# Designing a minibinder for a DUF4440 domain-containing protein

The target is a DUF4440 domain-containing protein from Fistulina hepatica ATCC 64428.

Target sequence: MSSDAAAKWIHTYNDLMNKKDMEKLLEFGILENTVISFMNDEQHGKAAIIARWQENSQHFVSHTTEITHIDVVGKTAYAHGIGKAVLKVDPTNEIIGKSLAVFEFMDDKFELGVSKLVRLSIFTDTFDVFSKILAAKLKA

Starting binder: GRKISAEEEKADKEKAAALLEKIAELRRNPEKTTKEEIEAAEQAFMDAMKVALKKHKAAGREKFARKLRDGIDFMNSKSSSGYGSMKIMADPL

The predicted pose of the binder on its target:
């Protein structure tokens, strides 16, 4: 059933993301013209996606997402998750938050390593992360 | 221009960071926090940032003034996801 295949695809993608295996992640699911957005901030294509990931990752001791629910409609999947993050500037505290990731695929086949993303849109409340980083910048 | 001592500069830095952390704390406890409390904390942060910005800019402390401007822009975005928020992530500490 296509929703089972989409869930397997998305869990595989998420596992690569959590392991921070960017090379395999890009090969697995990303096209040269894939758009990834984080709220209103968009990265167009692999080079921009890599650059933004490197810029953001510098701040974390750890950052993982647990997928809690997936709904599939045509070529689009809606993955609900719980994110857990530990910042280098505040390493004794874990930030926990809900997230929604909208996976827009090139096809509705959801084949591992074959089906790729046209767009991935991530929605989450980033205030705690950004405010802690800003506070550290203000004090430095 | 008025000189700013190292002690005064440190106090301004710590005050700005503490006010920002207060806003974050209130937001983490929505069941215990009213809209009015959050807005008051945001206003206190903005007031302190603007006062410090004028003072440090007039004193020629351009690096700290820029950080204060970044904080003002972050809070004004309200979305936490705008261009100003992503600039915070891109720059090193």
């Amino acid at each position: 059933m296509s929703s089972d295949a989409a869930a397997k695809w998305i869990h595989t993608y998420n596992d690569l993301m959590n392991k921070k295996d960017m090379e395999k992640l890009l090969e697995f699911g990303i096209l040269e013209n894939t758009v990834i957005s984080f709220m209103n901030d968009e990265q167009h294509g692999k080079a921009a996606i890599i650059a933004r990931w490197q810029e953001n990752s510098q701040h974390f001791v750890s950052h993982t997402t647990e997928i809690t629910h997936i709904d599939v409609v045509g070529k689009t999947a809606y993955a609900h998750g719980i994110g857990k993050a530990v910042l280098k500037v505040d390493p004794t505290n874990e930030i926990i938050g809900k997230s929604l990731a909208v996976f827009e695929f090139m096809d509705d086949k959801f084949e591992l390593g074959v089906s790729k993303l046209v767009r991935l849109s991530i929605f989450t409340d980033t205030f705690d992360v950004f405010s802690k980083i800003l506070a550290a910048k203000l004090k430095a | 221009g008025r000189k700013i001592s190292a002690e005064e500069e440190k106090a301004d830095k710590e005050k700005a960071a503490a006010l920002l952390e207060k806003i974050a704390e209130l937001r983490r406890n929505p069941e215990k926090t009213t809209k009015e409390e959050i807005e008051a904390a945001e206003q206190a942060f903005m007031d302190a940032m603007k006062v410090a910005l004028k003072k440090h800019k007039a004193a020629g402390r351009e690096k700290f003034a820029r950080k204060l401007r970044d904080g003002i822009d972050f809070m004004n975005s309200k979305s936490s996801s705008g261009y100003g928020s992503m600039k915070i992530m891109a720059d090193p500490l």

Every structure and binding effect described here is computed, not measured.

## A to L at position 16, R to E at 28, K to Y at 67, M to F at 86

What do bulkier side chains and a charge reversal do? The predicted effect is negative. Binder L16 gains packing on target L138, but E28 forfeits the salt bridge to target D128, plausibly because both are acidic. Binder Y67 loses hydrogen bonds to the target backbone, and F86 leaves target D41 and R52.

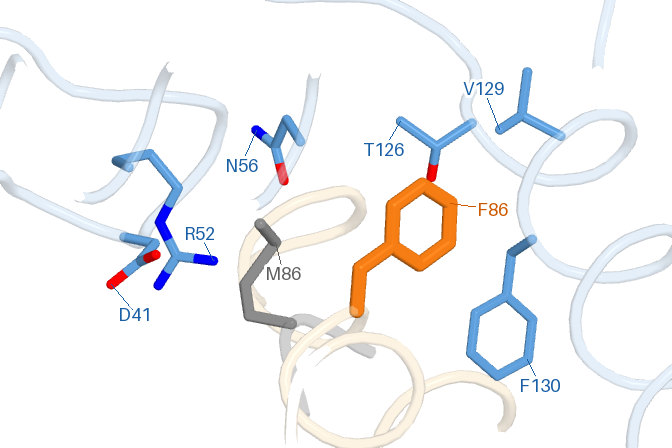
M to F at binder position 86 near target D41, R52 and F130, with the old side chain gray, the new orange and target residues blue. These views use one predicted model apiece and draw its polar contacts as dashes; the text follows the consensus of the predictions, so the two can differ.

## R to K at position 27, M to F at 89

Can lysine replace arginine in helix 1, and a ring replace methionine in helix 4? The predicted effect is negative. Binder K27 stays on target F127 but loses the salt bridge to D125. The stiffer binder F89 keeps target F130 and I133 while giving up packing on N56 and H59.

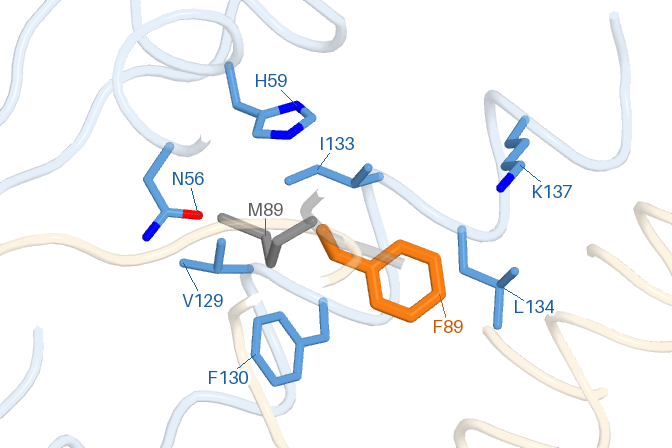
M to F at position 89, near target N56, H59, F130 and I133.

## F to Y at position 74, M to F at 89

What if that ring comes with a hydroxyl in helix 3? The predicted effect is again negative, and the binder shifts. Its F74 lies against target F127, F130, S131 and L134, whereas Y74 retains only F130 and F89 only I133. A hydroxyl may suit this largely nonpolar patch poorly.

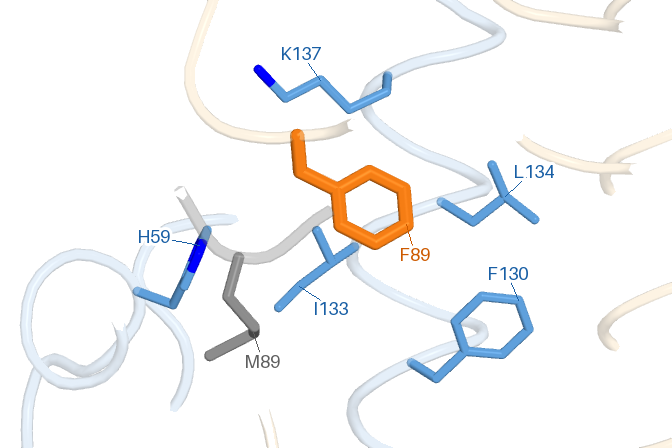
M to F at position 89 near target F130 and I133, with the old binder laid onto the new pose.

## R to L at position 27, F to Y at 74, I to V at 88, L to A at 93

How does Y74 fare alongside shorter side chains? The predicted effect is strongly negative. No reliable binding arrangement emerges, so the new contacts are unknown. The mutations remove the charge that pairs with target D125 and trim groups resting on target I133, L134 and A136, but none can be blamed individually.

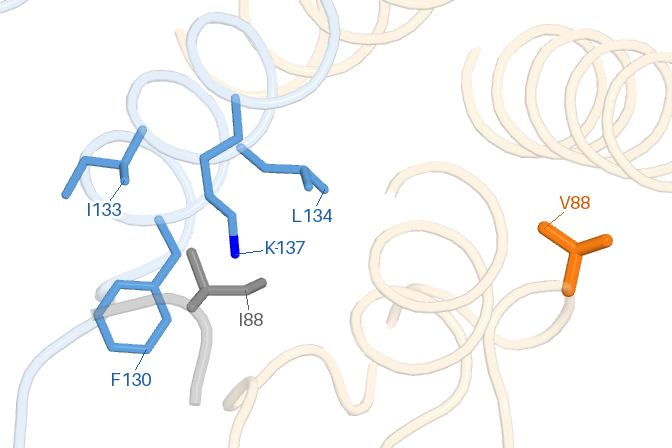
I to V at position 88 near target I133 and L134, with the variant laid onto the earlier pose.

## L to I at position 20, S to G at 81

What comes of moving a branch in helix 1 and removing a loop side chain? The predicted effect is positive, making this candidate the baseline. Binder I20 keeps target S131, L134 and A135, while nearby A16 and E21 gain packing on target L138 and A135. Binder G81 gives up target M39. Helix 1 may sit more snugly, though either mutation could be responsible.

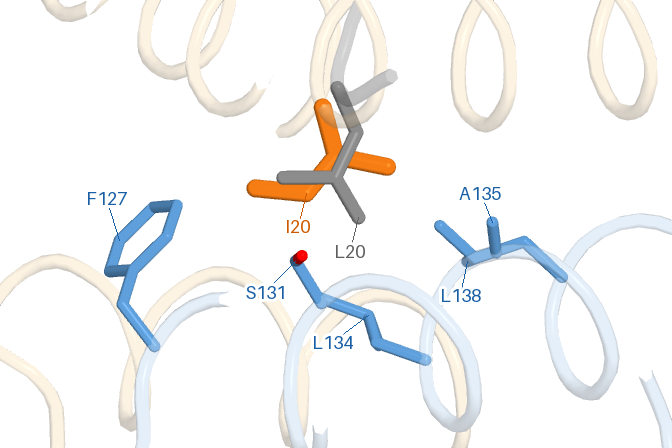
L to I at position 20, near target S131, L134 and A135.

## R to K at position 27, A to L at 90

Does K27 work with a larger residue in helix 4? This pair has a negative predicted effect. The salt bridge to target D125 disappears again. Binder L90 finds no lasting partner, and the backbone at binder positions 89 and 90 lets go of target Q58.

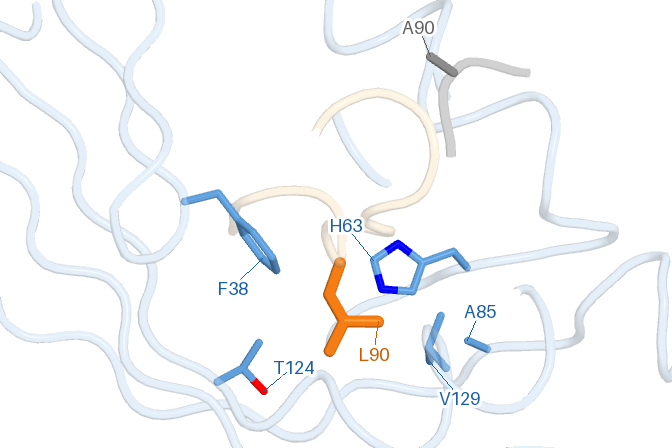
A to L at position 90, with the old binder laid onto the new pose and target F38, H63 and V129 drawn.

## A to L at position 16, M to F at 89

Is there room for more bulk in both helices 1 and 4? The predicted effect is negative. Binder L16 only grazes target L138, where alanine packs. Binder F89 keeps the backbone hydrogen bonds but trades target F60 and F130 for V129, suggesting that flexible methionine fits better.

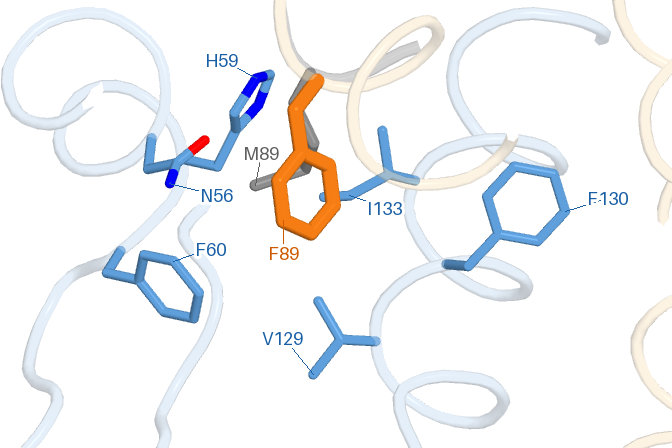
M to F at position 89, near target F60, V129 and F130.

## E to Y at position 21, M to Y at 75

What do tyrosines in helices 1 and 3 offer? Their predicted effect is negative. Binder Y21 adds packing on target K132, and Y75 settles on target F127. However, the salt bridge from binder E21 to target K139 goes, as does some packing elsewhere, which may outweigh those gains.

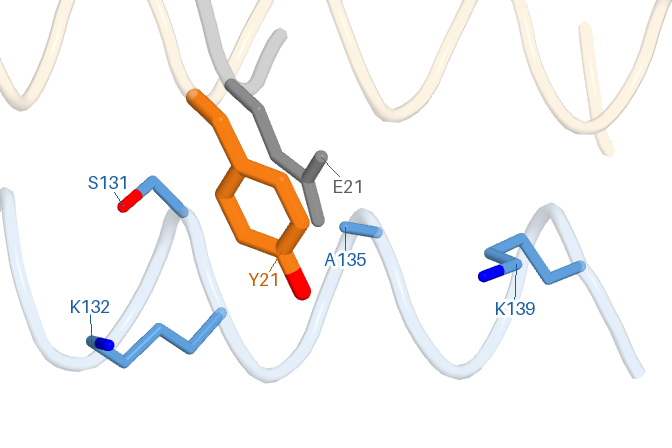
E to Y at position 21, near target K132, A135 and K139.

## K to R at position 13, I to V at 20, Y to F at 83

Do conservative swaps matter? The predicted effect is neutral, so the baseline stays. Binder V20 touches the same residues as isoleucine, and neither ring at 83 holds steady contact. Binder R13 adds a hydrogen bond to the backbone of target L138, while binder D91 loses its bond to target K137.

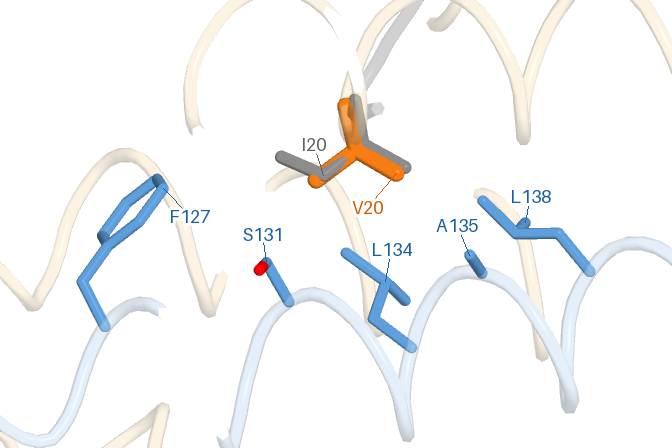
I to V at position 20, near target S131, L134 and A135.

## M to F at position 49, M to F at 75, Y to A at 83

What happens when helices 2 and 3 gain rings and helix 4 loses one? The predicted effect is strongly negative. Binder F49 still meets target L138, and positions 75 and 83 have little contact to lose. Elsewhere, binder I20 and F74 leave target L134, and I88 leaves target I133, perhaps because the binder's own packing is disturbed.

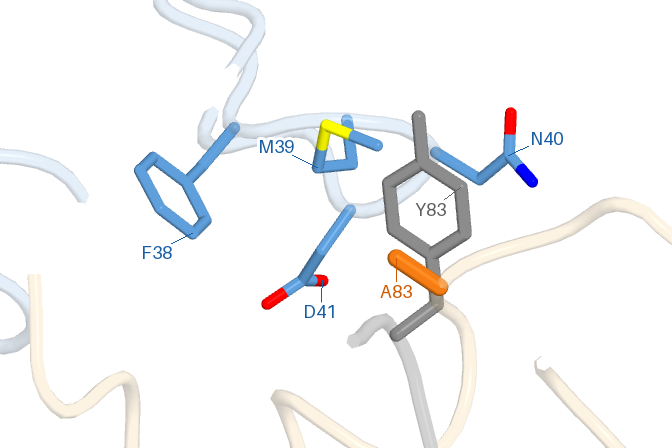
Y to A at position 83, near target M39 and N40.

## R to Q at position 28, I to V at 88, M to F at 89, A to E at 90

How does reworking helix 4 combine with neutralizing position 28? The predicted effect comes out negative. Binder Q28 touches target D128 without a salt bridge, V88 loses target K137, and F89 loses target F60. Binder E90 only brushes target Q58, where alanine makes a backbone hydrogen bond.

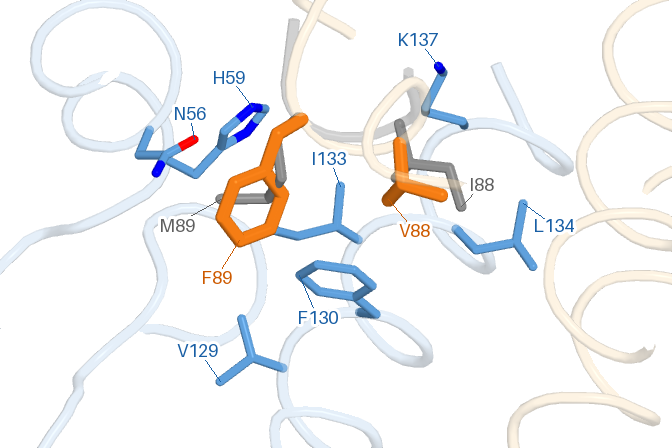
M to F at position 89 and I to V at 88, near target F130, I133 and K137.

## I to V at position 23, A to R at 90, D to E at 91

What about a smaller residue in helix 1 and longer ones near the tail? The predicted effect is positive, and all these mutations enter the baseline. Binder V23 keeps target F127, and E91 keeps the backbone bond to target K137. Binder R90 preserves the bond to target Q58 and adds packing on E55, whose acidity may offset repulsion from target R52.

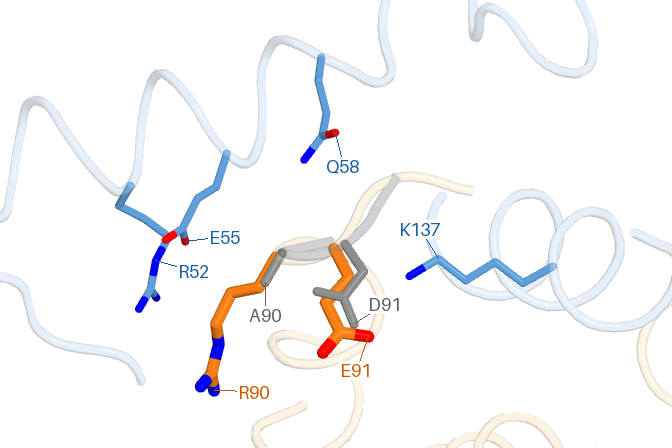
A to R at position 90 and D to E at 91, near target R52, E55, Q58 and K137.

## A to K at position 16, S to A at 85, R to E at 90, L to Y at 93

What follows when position 90 reverses charge amid other changes? The predicted effect is negative. Binder E90 forms a salt bridge with target R52, but sits near acidic E55 and loses the bond to Q58. The other mutated residues keep their partners, while binder I20 slips off target L134.

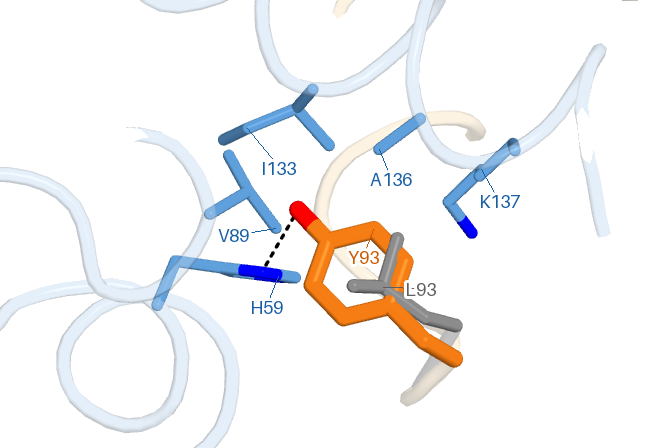
L to Y at position 93, near target V89, A136 and K137.

## A to S at position 17, Y to K at 83, S to A at 85, L to I at 93

And if A85 comes with a different set of mutations? The predicted effect is positive, and this candidate becomes the baseline. Binder S17 keeps its packing and adds a hydrogen bond to the backbone of target A135, while binder E91 gains a backbone bond to target H59. These bonds may explain the gain, since A85 and I93 keep the same partners and K83 has no steady one.

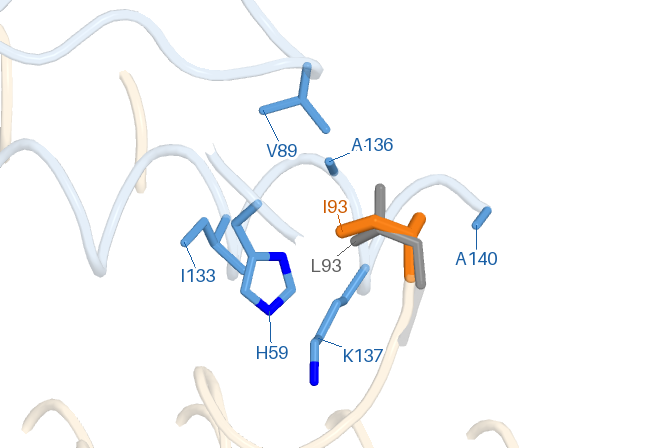
L to I at position 93, near target V89, A136 and K137.

## F to H at position 74, P to S at 92

Can a polar ring serve in helix 3, with the tail's proline gone? The predicted effect is negative. Binder H74 keeps target F127, F130 and L134 and hydrogen-bonds to S131, while position 92 remains peripheral. The contacts offer no clear cause, though burying a polar ring or loosening the tail could be costly.

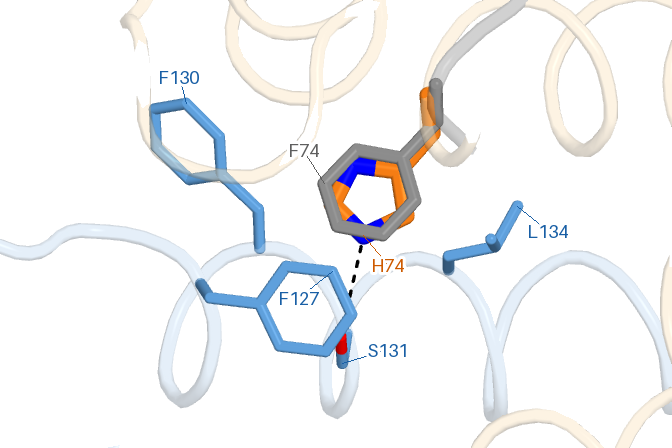
F to H at position 74, near target F127, F130, S131 and L134.

## I to E at position 20, A to L at 85

What does an acid in helix 1 do alongside leucine in helix 4? The predicted effect is strongly negative. Binder L85 still meets target F130. Binder E20 hydrogen-bonds to target S131 but puts charge against L134 and L138, a likely penalty. Binder S17, V23 and M49 also lose packing.

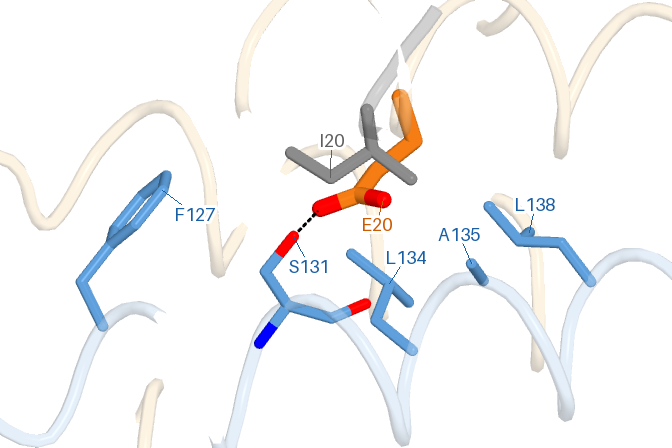
I to E at position 20, near target S131, L134 and L138.

## What the target wants from a binder

The best design carries I20, G81, V23, R90, E91, S17, K83, A85 and I93, and its predicted binding is far better than the starting binder's.

Final binder: GRKISAEEEKADKEKASALIEKVAELRRNPEKTTKEEIEAAEQAFMDAMKVALKKHKAAGREKFARKLRDGIDFMNSKSSGGKGAMKIMREPI

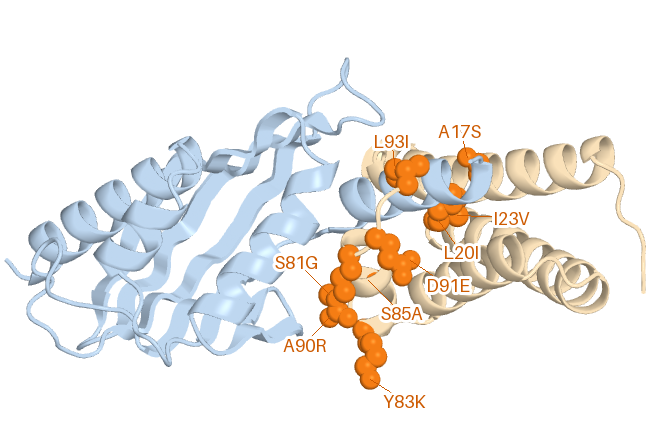
The final complex, with the target pale blue, the binder pale orange and side chains that differ from the start as orange spheres.

Because mutations come in groups, each preference is an inference. The predictions favor nonpolar cover for the target helix bearing F127, F130, I133, L134 and L138: branched side chains at binder positions 20, 23 and 88, phenylalanine at 74, and methionine at 49 and 89. They also favor a small residue at 16 and an aliphatic one at 93.

Around that core, the favored binder has R27 against target F127, R28 paired with target D128, and S17 bonded to the backbone of target A135. Its R90 lies on target E55 and, in the final model, forms a salt bridge with target D41.

The predictions argue against charge at binder position 20, polar rings at 74, phenylalanine at 89, and leucine or glutamate at 90.